# Substitutions in a minibinder against carbon monoxide dehydrogenase

The target is carbon monoxide dehydrogenase from Chloroflexota.

Target sequence: MKISGDYVFDAPRETVWRVLRDPDVLASALPGTQRLERVDENVYQGEMKVRIGPVGGKFGGKITLSDEVPPERYTMTVEGEGSTGFLKGVGNITLEALDDGRTRMVYAGEVQIGGRVASVGQRLFDSVSRSIIRQGLDKINQALQDEGE

Starting binder, the initial baseline: SNGKLVSLREVVKEVDDFAEEEFEEILKKVKGNPRAYRVTKGLLEYSRKAMKDLYKIAEEFEEERYDSEDREALIMILVGLIMIGLFIVARFLA

Structure prediction before any mutation:
């Protein structure tokens, strides 16, 4: 299952590059009882415990950044697994400096969802992925502008 | 019950309730820290928008029913999708 798109940030490429890759935010602002630990320079690994009603479970995750050409491109690999399913994603991110000082991000990737409900999970992902990505990028762009103030 | 069957909408609601409860707990903890409070409120607003979209998608699966094992798997998928979005947003609200 493939995703792709582009987005224009109102900030210079070097600023966008630094912010999109900063690992320390991973540990500080997410809900729940999760632990995310740097196990190598570009590898993050963690476990989240979820209890909803009488059912609880663990969700393990791993984020790997690779093939970096600063400040231009990198690859992000996301792996998630739980008792009844998994998610695996690979994305290529490229930053282009525009003539007016803004930055265009081009992203292209593939997400694989497996397990008992993989077909439903793929449809859920297909239906909301573009909206979730765009909403997240909008928040990043807004924060980039606000931090300058 | 005997059925132990749930709809996708019911699963989305369970995740929605979980997220609201977690954000309410975090807001209490960070009330004395204005920056952390603003970040947490921003993440809650993002979570609410994501859940609204998921409720719309659940209408497409209105007739499907899921047992307890499928319910657990769907919960993990939904939490994973939302956590990816929250991770992106959290980097910039702090």
């Amino acid at each position: 299952m493939k995703i792709s798109g582009d987005y224009v940030f109102d900030a210079p490429r070097e600023t966008v590059w630094r912010v999109l890759r900063d690992p320390d935010v991973l540990a500080s602002a997410l809900p729940g009882t999760q632990r995310l630990e740097r196990v190598d320079e570009n590898v993050y690994q963690g476990e989240m415990k979820v209890r909803i009603g009488p059912v609880g479970g663990k969700f393990g995750g791993k984020i790997t950044l690779s093939d970096e050409v600063p400040p231009e491109r990198y690859t992000m690999t996301v792996e998630g697994e739980g008792s009844t399913g998994f998610l695996k994603g690979v994305g290529n991110i490229t930053l282009e400096a525009l003539d007016d000082g803004r930055t265009r991000m081009v992203y292209a990737g593939e997400v694989q969802i497996g397990g008992r409900v993989a077909s439903v999970g793929q449809r859920l992902f297909d239906s909301v992925s573009r909206s979730i990505i765009r909403q997240g990028l909008d928040k990043i762009n807004q924060a980039l502008q606000d931090e300058g103030e | 019950s005997n059925g132990k069957l749930v709809s996708l909408r019911e699963v989305v609601k369970e995740v929605d309730d979980f997220a609201e409860e977690e954000f309410e707990e975090i807001l209490k903890k960070v009330k004395g820290n204005p920056r952390a409070y603003r970040v947490t409120k921003g993440l809650l607003e993002y979570s609410r928008k994501a859940m609204k979209d998921l409720y719309k998608i659940a209408e497409e699966f209105e007739e499907e029913r899921y047992d307890s094992e499928d319910r657990e798997a769907l919960i993990m998928i939904l939490v994973g999708l939302i956590m990816i979005g929250l991770f992106i947003v959290a980097r910039f609200l702090a």

All structures and outcomes below are a model's predictions, plausible but never checked by experiment.

## Design 1: glutamate 22 to aspartate

Changing the binder's glutamate 22 to aspartate is predicted to be neutral, so the baseline stands. In the binder's first helix, Glu22 hydrogen-bonds to the backbone of target Gly32. The shorter Asp22 keeps that bond and also rests against target Pro31, which suggests that either acid can serve here.

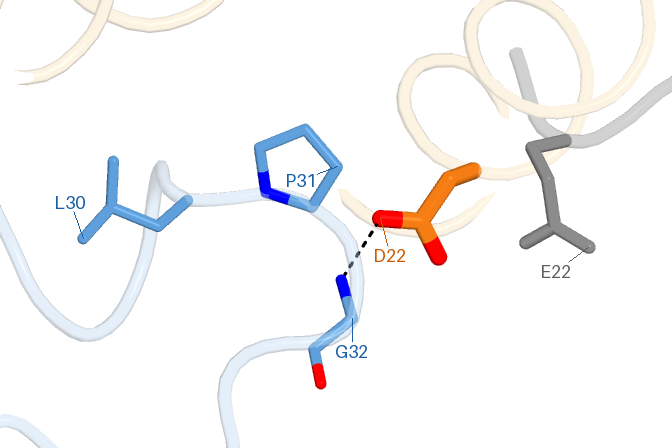
Glutamate 22 to aspartate, with the old side chain in gray, the new one in orange and target Leu30, Pro31 and Gly32 in blue. Dashes in these pictures mark polar contacts in a single prediction; a bond that most other predictions lack is treated as absent in the text.

## Design 2: lysine 49 to glutamine

Lysine 49 to glutamine ranks level with the baseline and is not kept. From the second helix, both side chains lie against target Gln135. That contact seems to need a side chain of reasonable length more than it needs a positive charge.

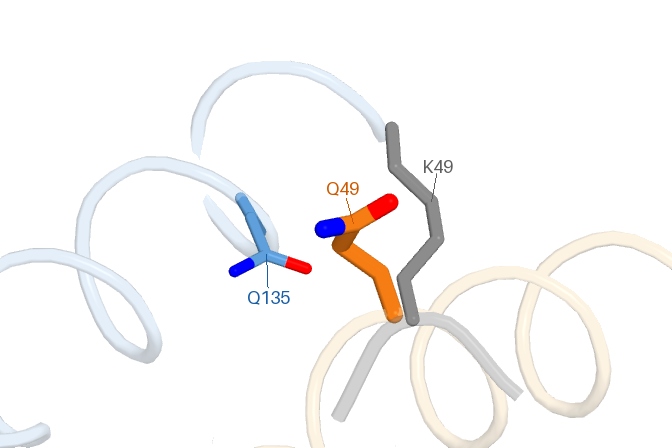
Lysine 49 to glutamine, beside target Gln135.

## Design 3: arginine 91 to methionine

Arginine 91 to methionine leaves the ranking about the same, and arginine stays. In the third helix, Arg91 hydrogen-bonds to the backbone of target Val19 and Asp22. Methionine's side chain cannot donate such bonds, but the model cannot place this variant reliably, so contacts do not explain the tie.

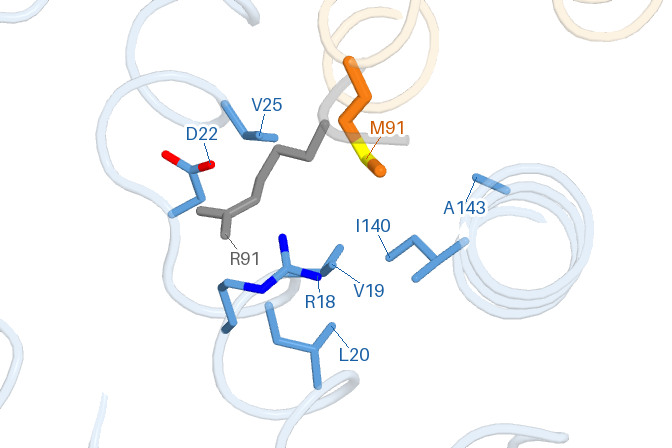
Arginine 91 to methionine, with target residues including Val19, Asp22 and Val25.

## Design 4: methionine 83 to glycine

Methionine 83 to glycine brings neither a predicted gain nor a loss and is set aside. Met83, in the third helix, nestles against target Leu30, Pro31 and Met48, whereas Gly83 only grazes Leu30. The binder shifts, and its Glu45 forms a salt bridge with target Lys139. The rearrangement may offset the missing side chain.

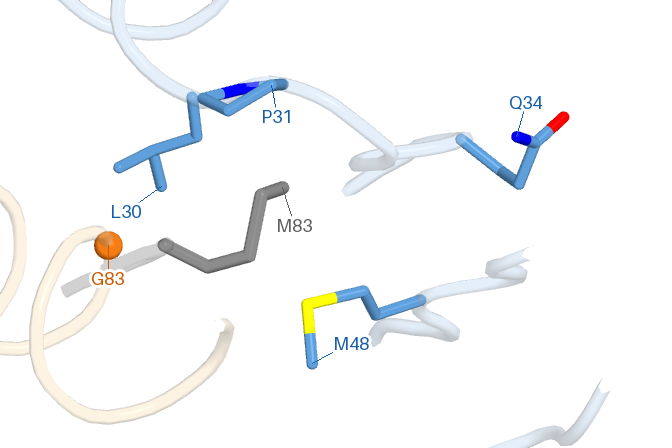
Methionine 83 to glycine, near target Leu30, Pro31, Gln34 and Met48.

## Design 5: leucine 86 to methionine

With leucine 86 to methionine, the design matches the baseline in silico and does not replace it. Leu86 meets target Pro31 from the third helix, while the more flexible Met86 finds no lasting partner. The Pro31 contact apparently contributes little in this background.

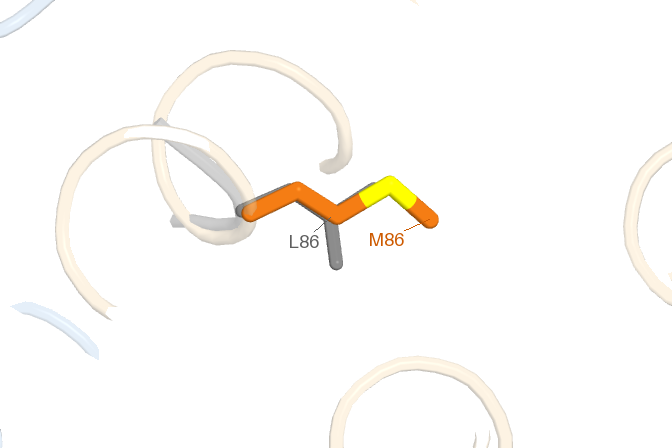
Leucine 86 to methionine, with the old binder overlaid on the new pose and no target residue near enough to draw.

## Design 6: isoleucine 57 to arginine

Isoleucine 57 to arginine is about equal by the score, so isoleucine remains. Ile57, in the second helix, touches target Leu124 and Ser127. Arg57 lies along target Ser127 and Val128 and hydrogen-bonds to the Ser127 backbone. Its long aliphatic stem may stand in for isoleucine's nonpolar surface.

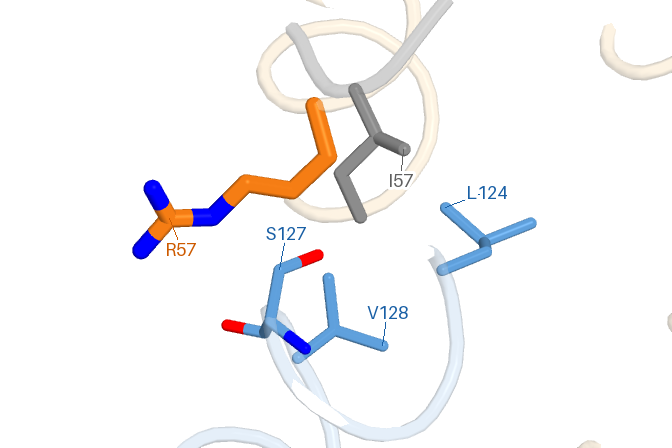
Isoleucine 57 to arginine, alongside target Leu124, Ser127 and Val128.

## Design 7: phenylalanine 61 to arginine

Phenylalanine 61 to arginine ranks lower and is dropped. Late in the second helix, the Phe61 ring rests on target Val120 and Arg123. The variant's placement is too uncertain to interpret, though removing the ring and putting a positive charge near the target's arginine could both be costly.

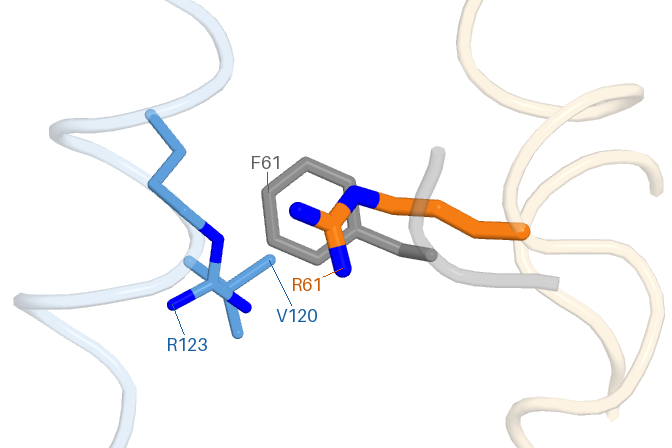
Phenylalanine 61 to arginine, with target Val120 and Arg123.

## Design 8: tyrosine 46 to glutamine

The predicted effect of tyrosine 46 to glutamine is neutral, and the baseline holds. Tyr46, in the second helix, covers target Ile132 and Gln135. The smaller Gln46 retains only Gln135, and the binder moves on the target. The contacts do not show why losing the ring is tolerated.

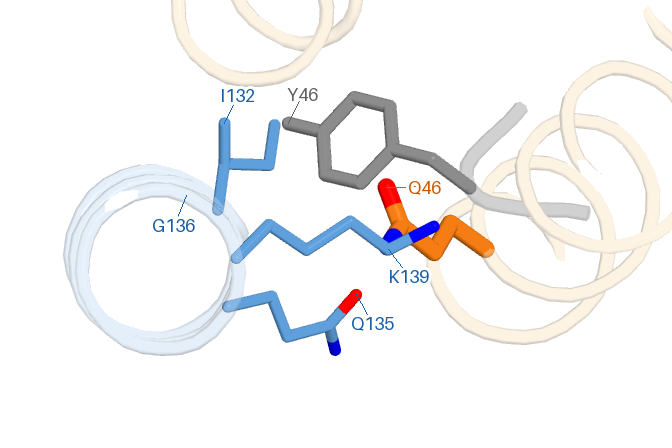
Tyrosine 46 to glutamine, near target Ile132, Gln135, Gly136 and Lys139.

## Design 9: alanine 50 to valine

Alanine 50 to valine outperforms the baseline in silico by a wide margin, and this design becomes the new baseline. Ala50, in the second helix, has no consistent contact with the target. Valine's branched side chain reaches target Ile132 and Gln135, probably filling a gap and burying nonpolar surface.

Elsewhere, binder Ile26 and Val39 pick up target Ala29 and Leu26, respectively. Binder Glu45 also pairs with target Lys139, but that bridge appears in several neutral designs and is unlikely to explain the gain alone.

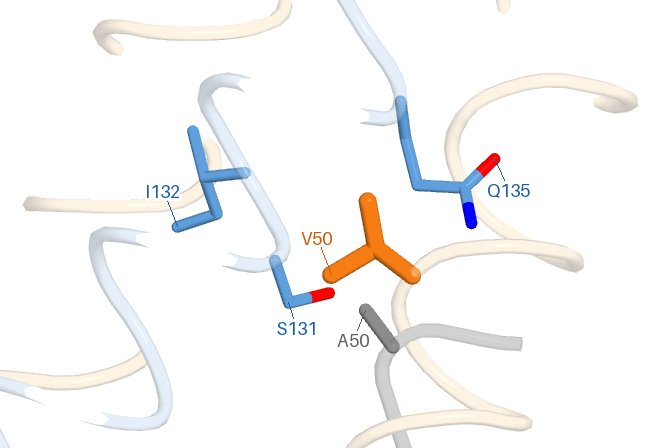
Alanine 50 to valine, beside target Ser131, Ile132 and Gln135.

## Design 10: isoleucine 77 to leucine

Added to the Val50 baseline, isoleucine 77 to leucine gives a large predicted gain. In this background Ile77, in the third helix, touches only target Val117, while Leu77 reaches target Gly121 as well. The two side chains are the same size, but leucine branches farther from the backbone. That shape may fit the hollow left by the target's glycine, and it generally suits a helix better.

Binder Glu64 also gains a salt bridge with target Arg123, and binder Asp70 meets target Val120. The baseline now carries both Val50 and Leu77.

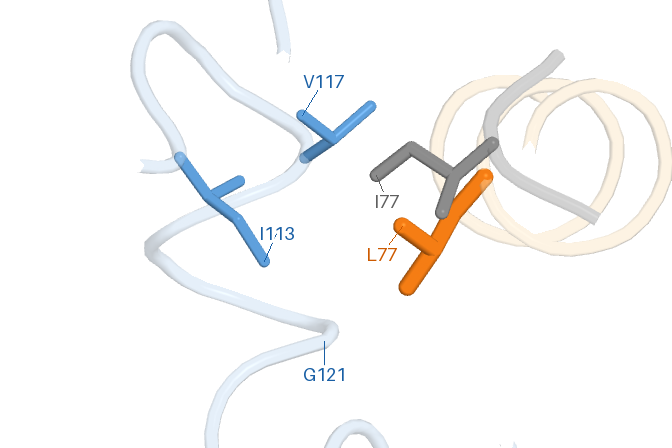
Isoleucine 77 to leucine, with target Ile113, Val117 and Gly121.

## Design 11: leucine 43 to phenylalanine

Leucine 43 to phenylalanine is inferior by the score and is not adopted. Leu43, in the second helix, sits against target Ala29, while Phe43 meets target Leu30 instead. Although new contacts form elsewhere, binder Glu22 and Phe23 lose target Pro31, and binder Ile26 loses Ala29. The ring may be too bulky for this spot.

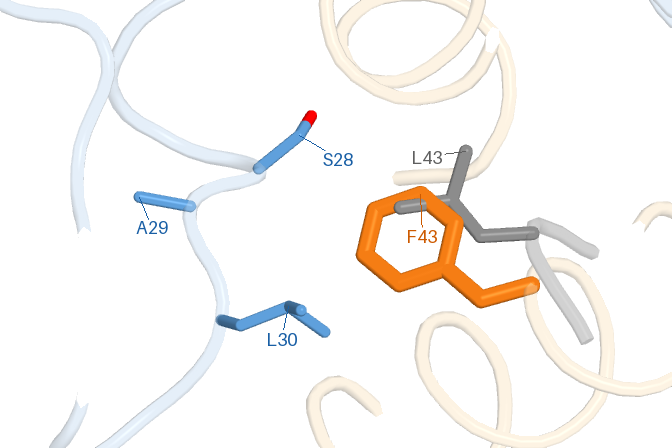
Leucine 43 to phenylalanine, near target Ser28, Ala29 and Leu30.

## Design 12: leucine 43 to tyrosine

Leucine 43 to tyrosine underperforms in silico, so leucine stays. Tyr43 keeps the contact with target Ala29, but binder Leu86 parts from target Pro31. Both aromatic substitutions disturb packing around that proline, suggesting that the smaller aliphatic side chain is easier to accommodate.

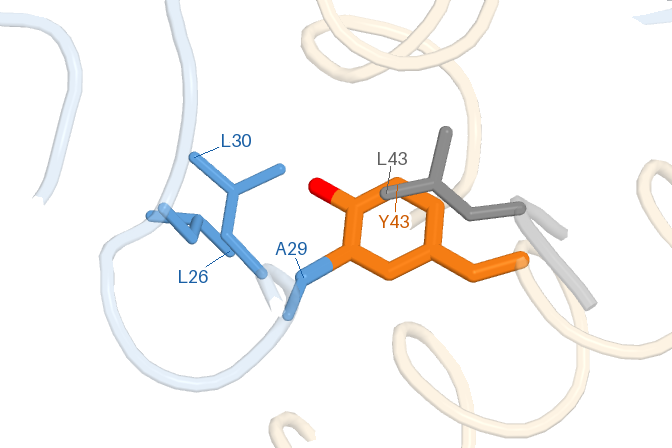
Leucine 43 to tyrosine, near target Leu26, Ala29 and Leu30.

## Design 13: phenylalanine 61 to aspartate

Phenylalanine 61 to aspartate is predicted to be deleterious and is discarded. In the current baseline, Phe61 lies against target Arg123 and Leu124. Asp61 trades that packing for a salt bridge with Arg123. Since residues of either charge rank below phenylalanine here, the ring's broad nonpolar face is probably what matters.

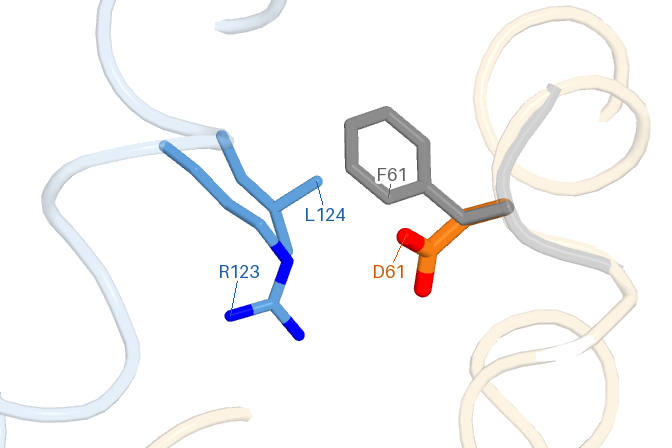
Phenylalanine 61 to aspartate, beside target Arg123 and Leu124.

## Design 14: lysine 52 to glutamate

A predicted loss follows from lysine 52 to glutamate, leaving the baseline unchanged. Neither residue makes a stable contact with the target from this position in the second helix, so the contacts offer no explanation. Reversing the charge might alter longer-range electrostatics or the binder's own stability.

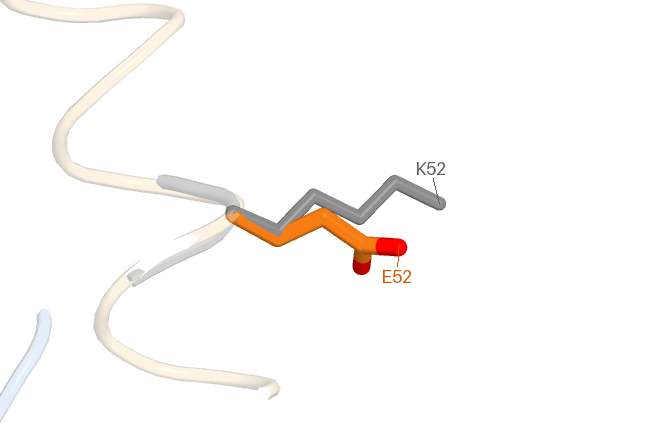
Lysine 52 to glutamate, with no target residue close enough to show.

## Design 15: alanine 73 to methionine

Alanine 73 to methionine ranks far lower, and alanine is retained. Early in the third helix, Ala73 already fits against target Arg116 and Val117. Met73 keeps both and adds target Thr84, but binder Asp70 loses target Val120 and binder Ala94 loses target Leu26. Where position 50 seems to have room for a larger residue, extra bulk here may wedge the surfaces apart.

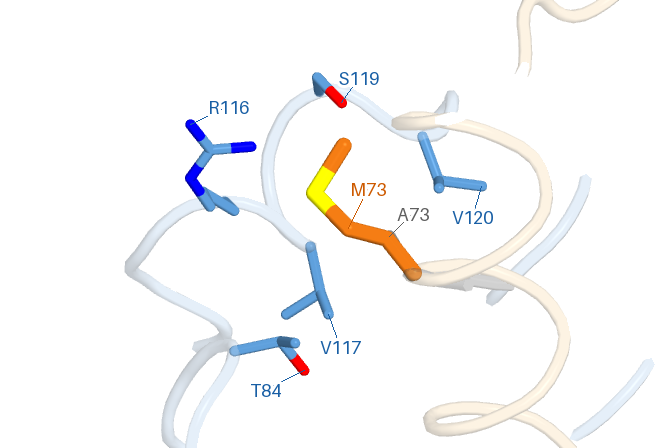
Alanine 73 to methionine, with target residues including Thr84, Arg116, Val117 and Val120.

## Design 16: glutamate 45 to lysine

Glutamate 45 to lysine produces a large predicted loss and is not carried forward. Glu45, in the second helix, forms a salt bridge with target Lys139, which Lys45 scarcely brushes. Binder Glu22, Ile26 and Leu43 also lose contacts around target Ala29 and Pro31. Turning attraction into repulsion is the likely cause.

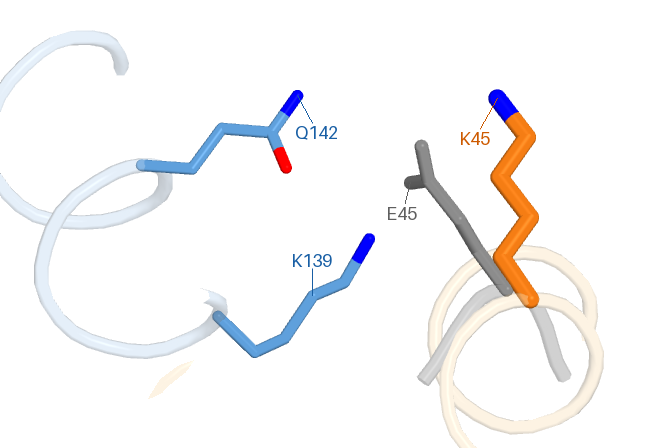
Glutamate 45 to lysine, beside target Lys139 and Gln142.

## Design 17: phenylalanine 18 to leucine

With phenylalanine 18 to leucine, the design is inferior by the score, so the baseline stands. Phe18 extends from the first helix onto target Val50 and Ile52. Leu18 only skims target Val50 and Arg51. Though still hydrophobic, it seems to lack the reach to cover this strand.

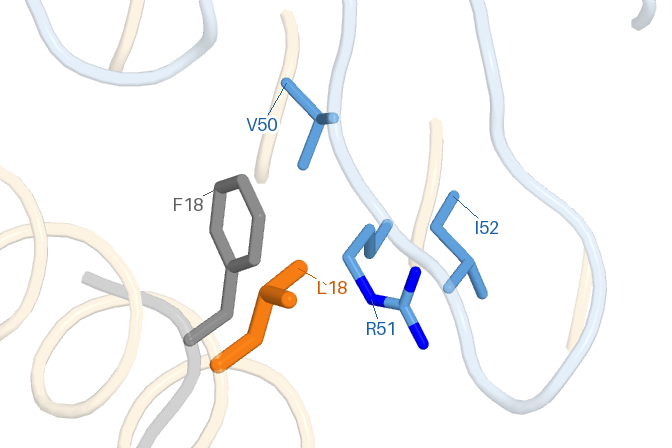
Phenylalanine 18 to leucine, alongside target Val50, Arg51 and Ile52.

## Design 18: leucine 86 to proline

Leucine 86 to proline is predicted to be strongly deleterious and is rejected. Leu86's contact with target Pro31 disappears, the binder shifts, and its Leu8, Glu22 and Ile26 lose contacts too. Methionine gives up Pro31 without penalty in the starting background, so the likelier problem is the backbone: proline lacks an amide hydrogen and may kink the third helix.

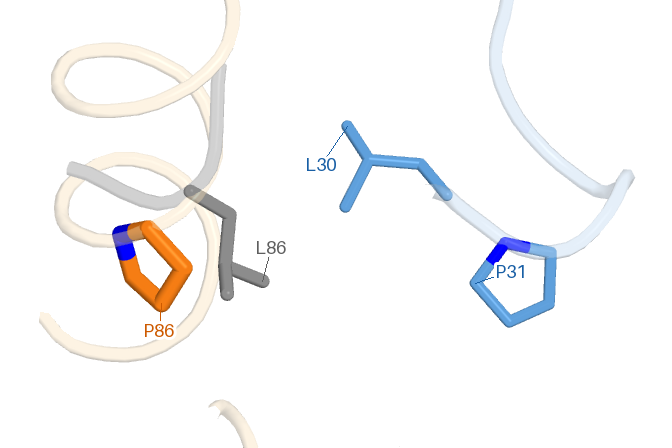
Leucine 86 to proline, near target Leu30 and Pro31.

## The resulting design and the target's preferences

The best design combines alanine 50 to valine with isoleucine 77 to leucine. It ranks far higher than the start, and its interface is predicted with confidence.

Final sequence: SNGKLVSLREVVKEVDDFAEEEFEEILKKVKGNPRAYRVTKGLLEYSRKVMKDLYKIAEEFEEERYDSEDREALIMLLVGLIMIGLFIVARFLA

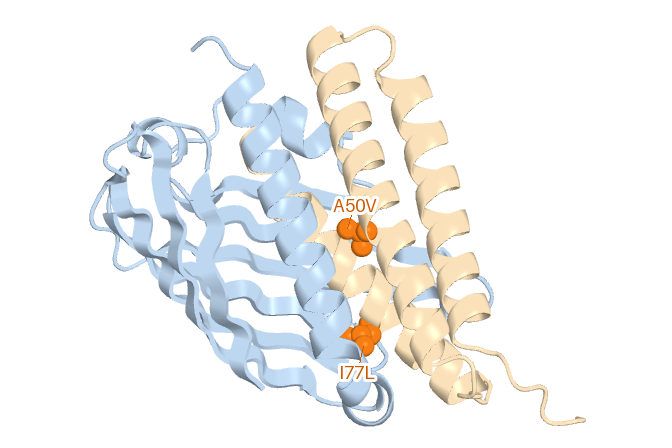
The whole final complex, with the target in pale blue, the binder in pale orange and the binder's Val50 and Leu77 side chains as orange spheres.

The predictions favor closely fitted nonpolar side chains along the target's helical surface. On the binder, that means valine at 50 against target Ile132 and Gln135, leucine at 77 against target Val117 and Gly121, and phenylalanine at 61 against target Arg123 and Leu124. The preferred size depends on the site. Binder position 18 does better with phenylalanine than leucine over the target's strand, 43 with leucine than an aromatic ring, and 73 with alanine than methionine.

For charge, the predictions favor an acid at binder position 45, opposite target Lys139, and lysine over glutamate at 52. Binder positions 22, 46, 49, 57, 83 and, less certainly, 91 each tolerate the one substitution tried in the starting background, as 86 tolerates methionine. The changes the model disfavors most are added bulk at 73, a positive charge at 45 and a proline within the helix at 86.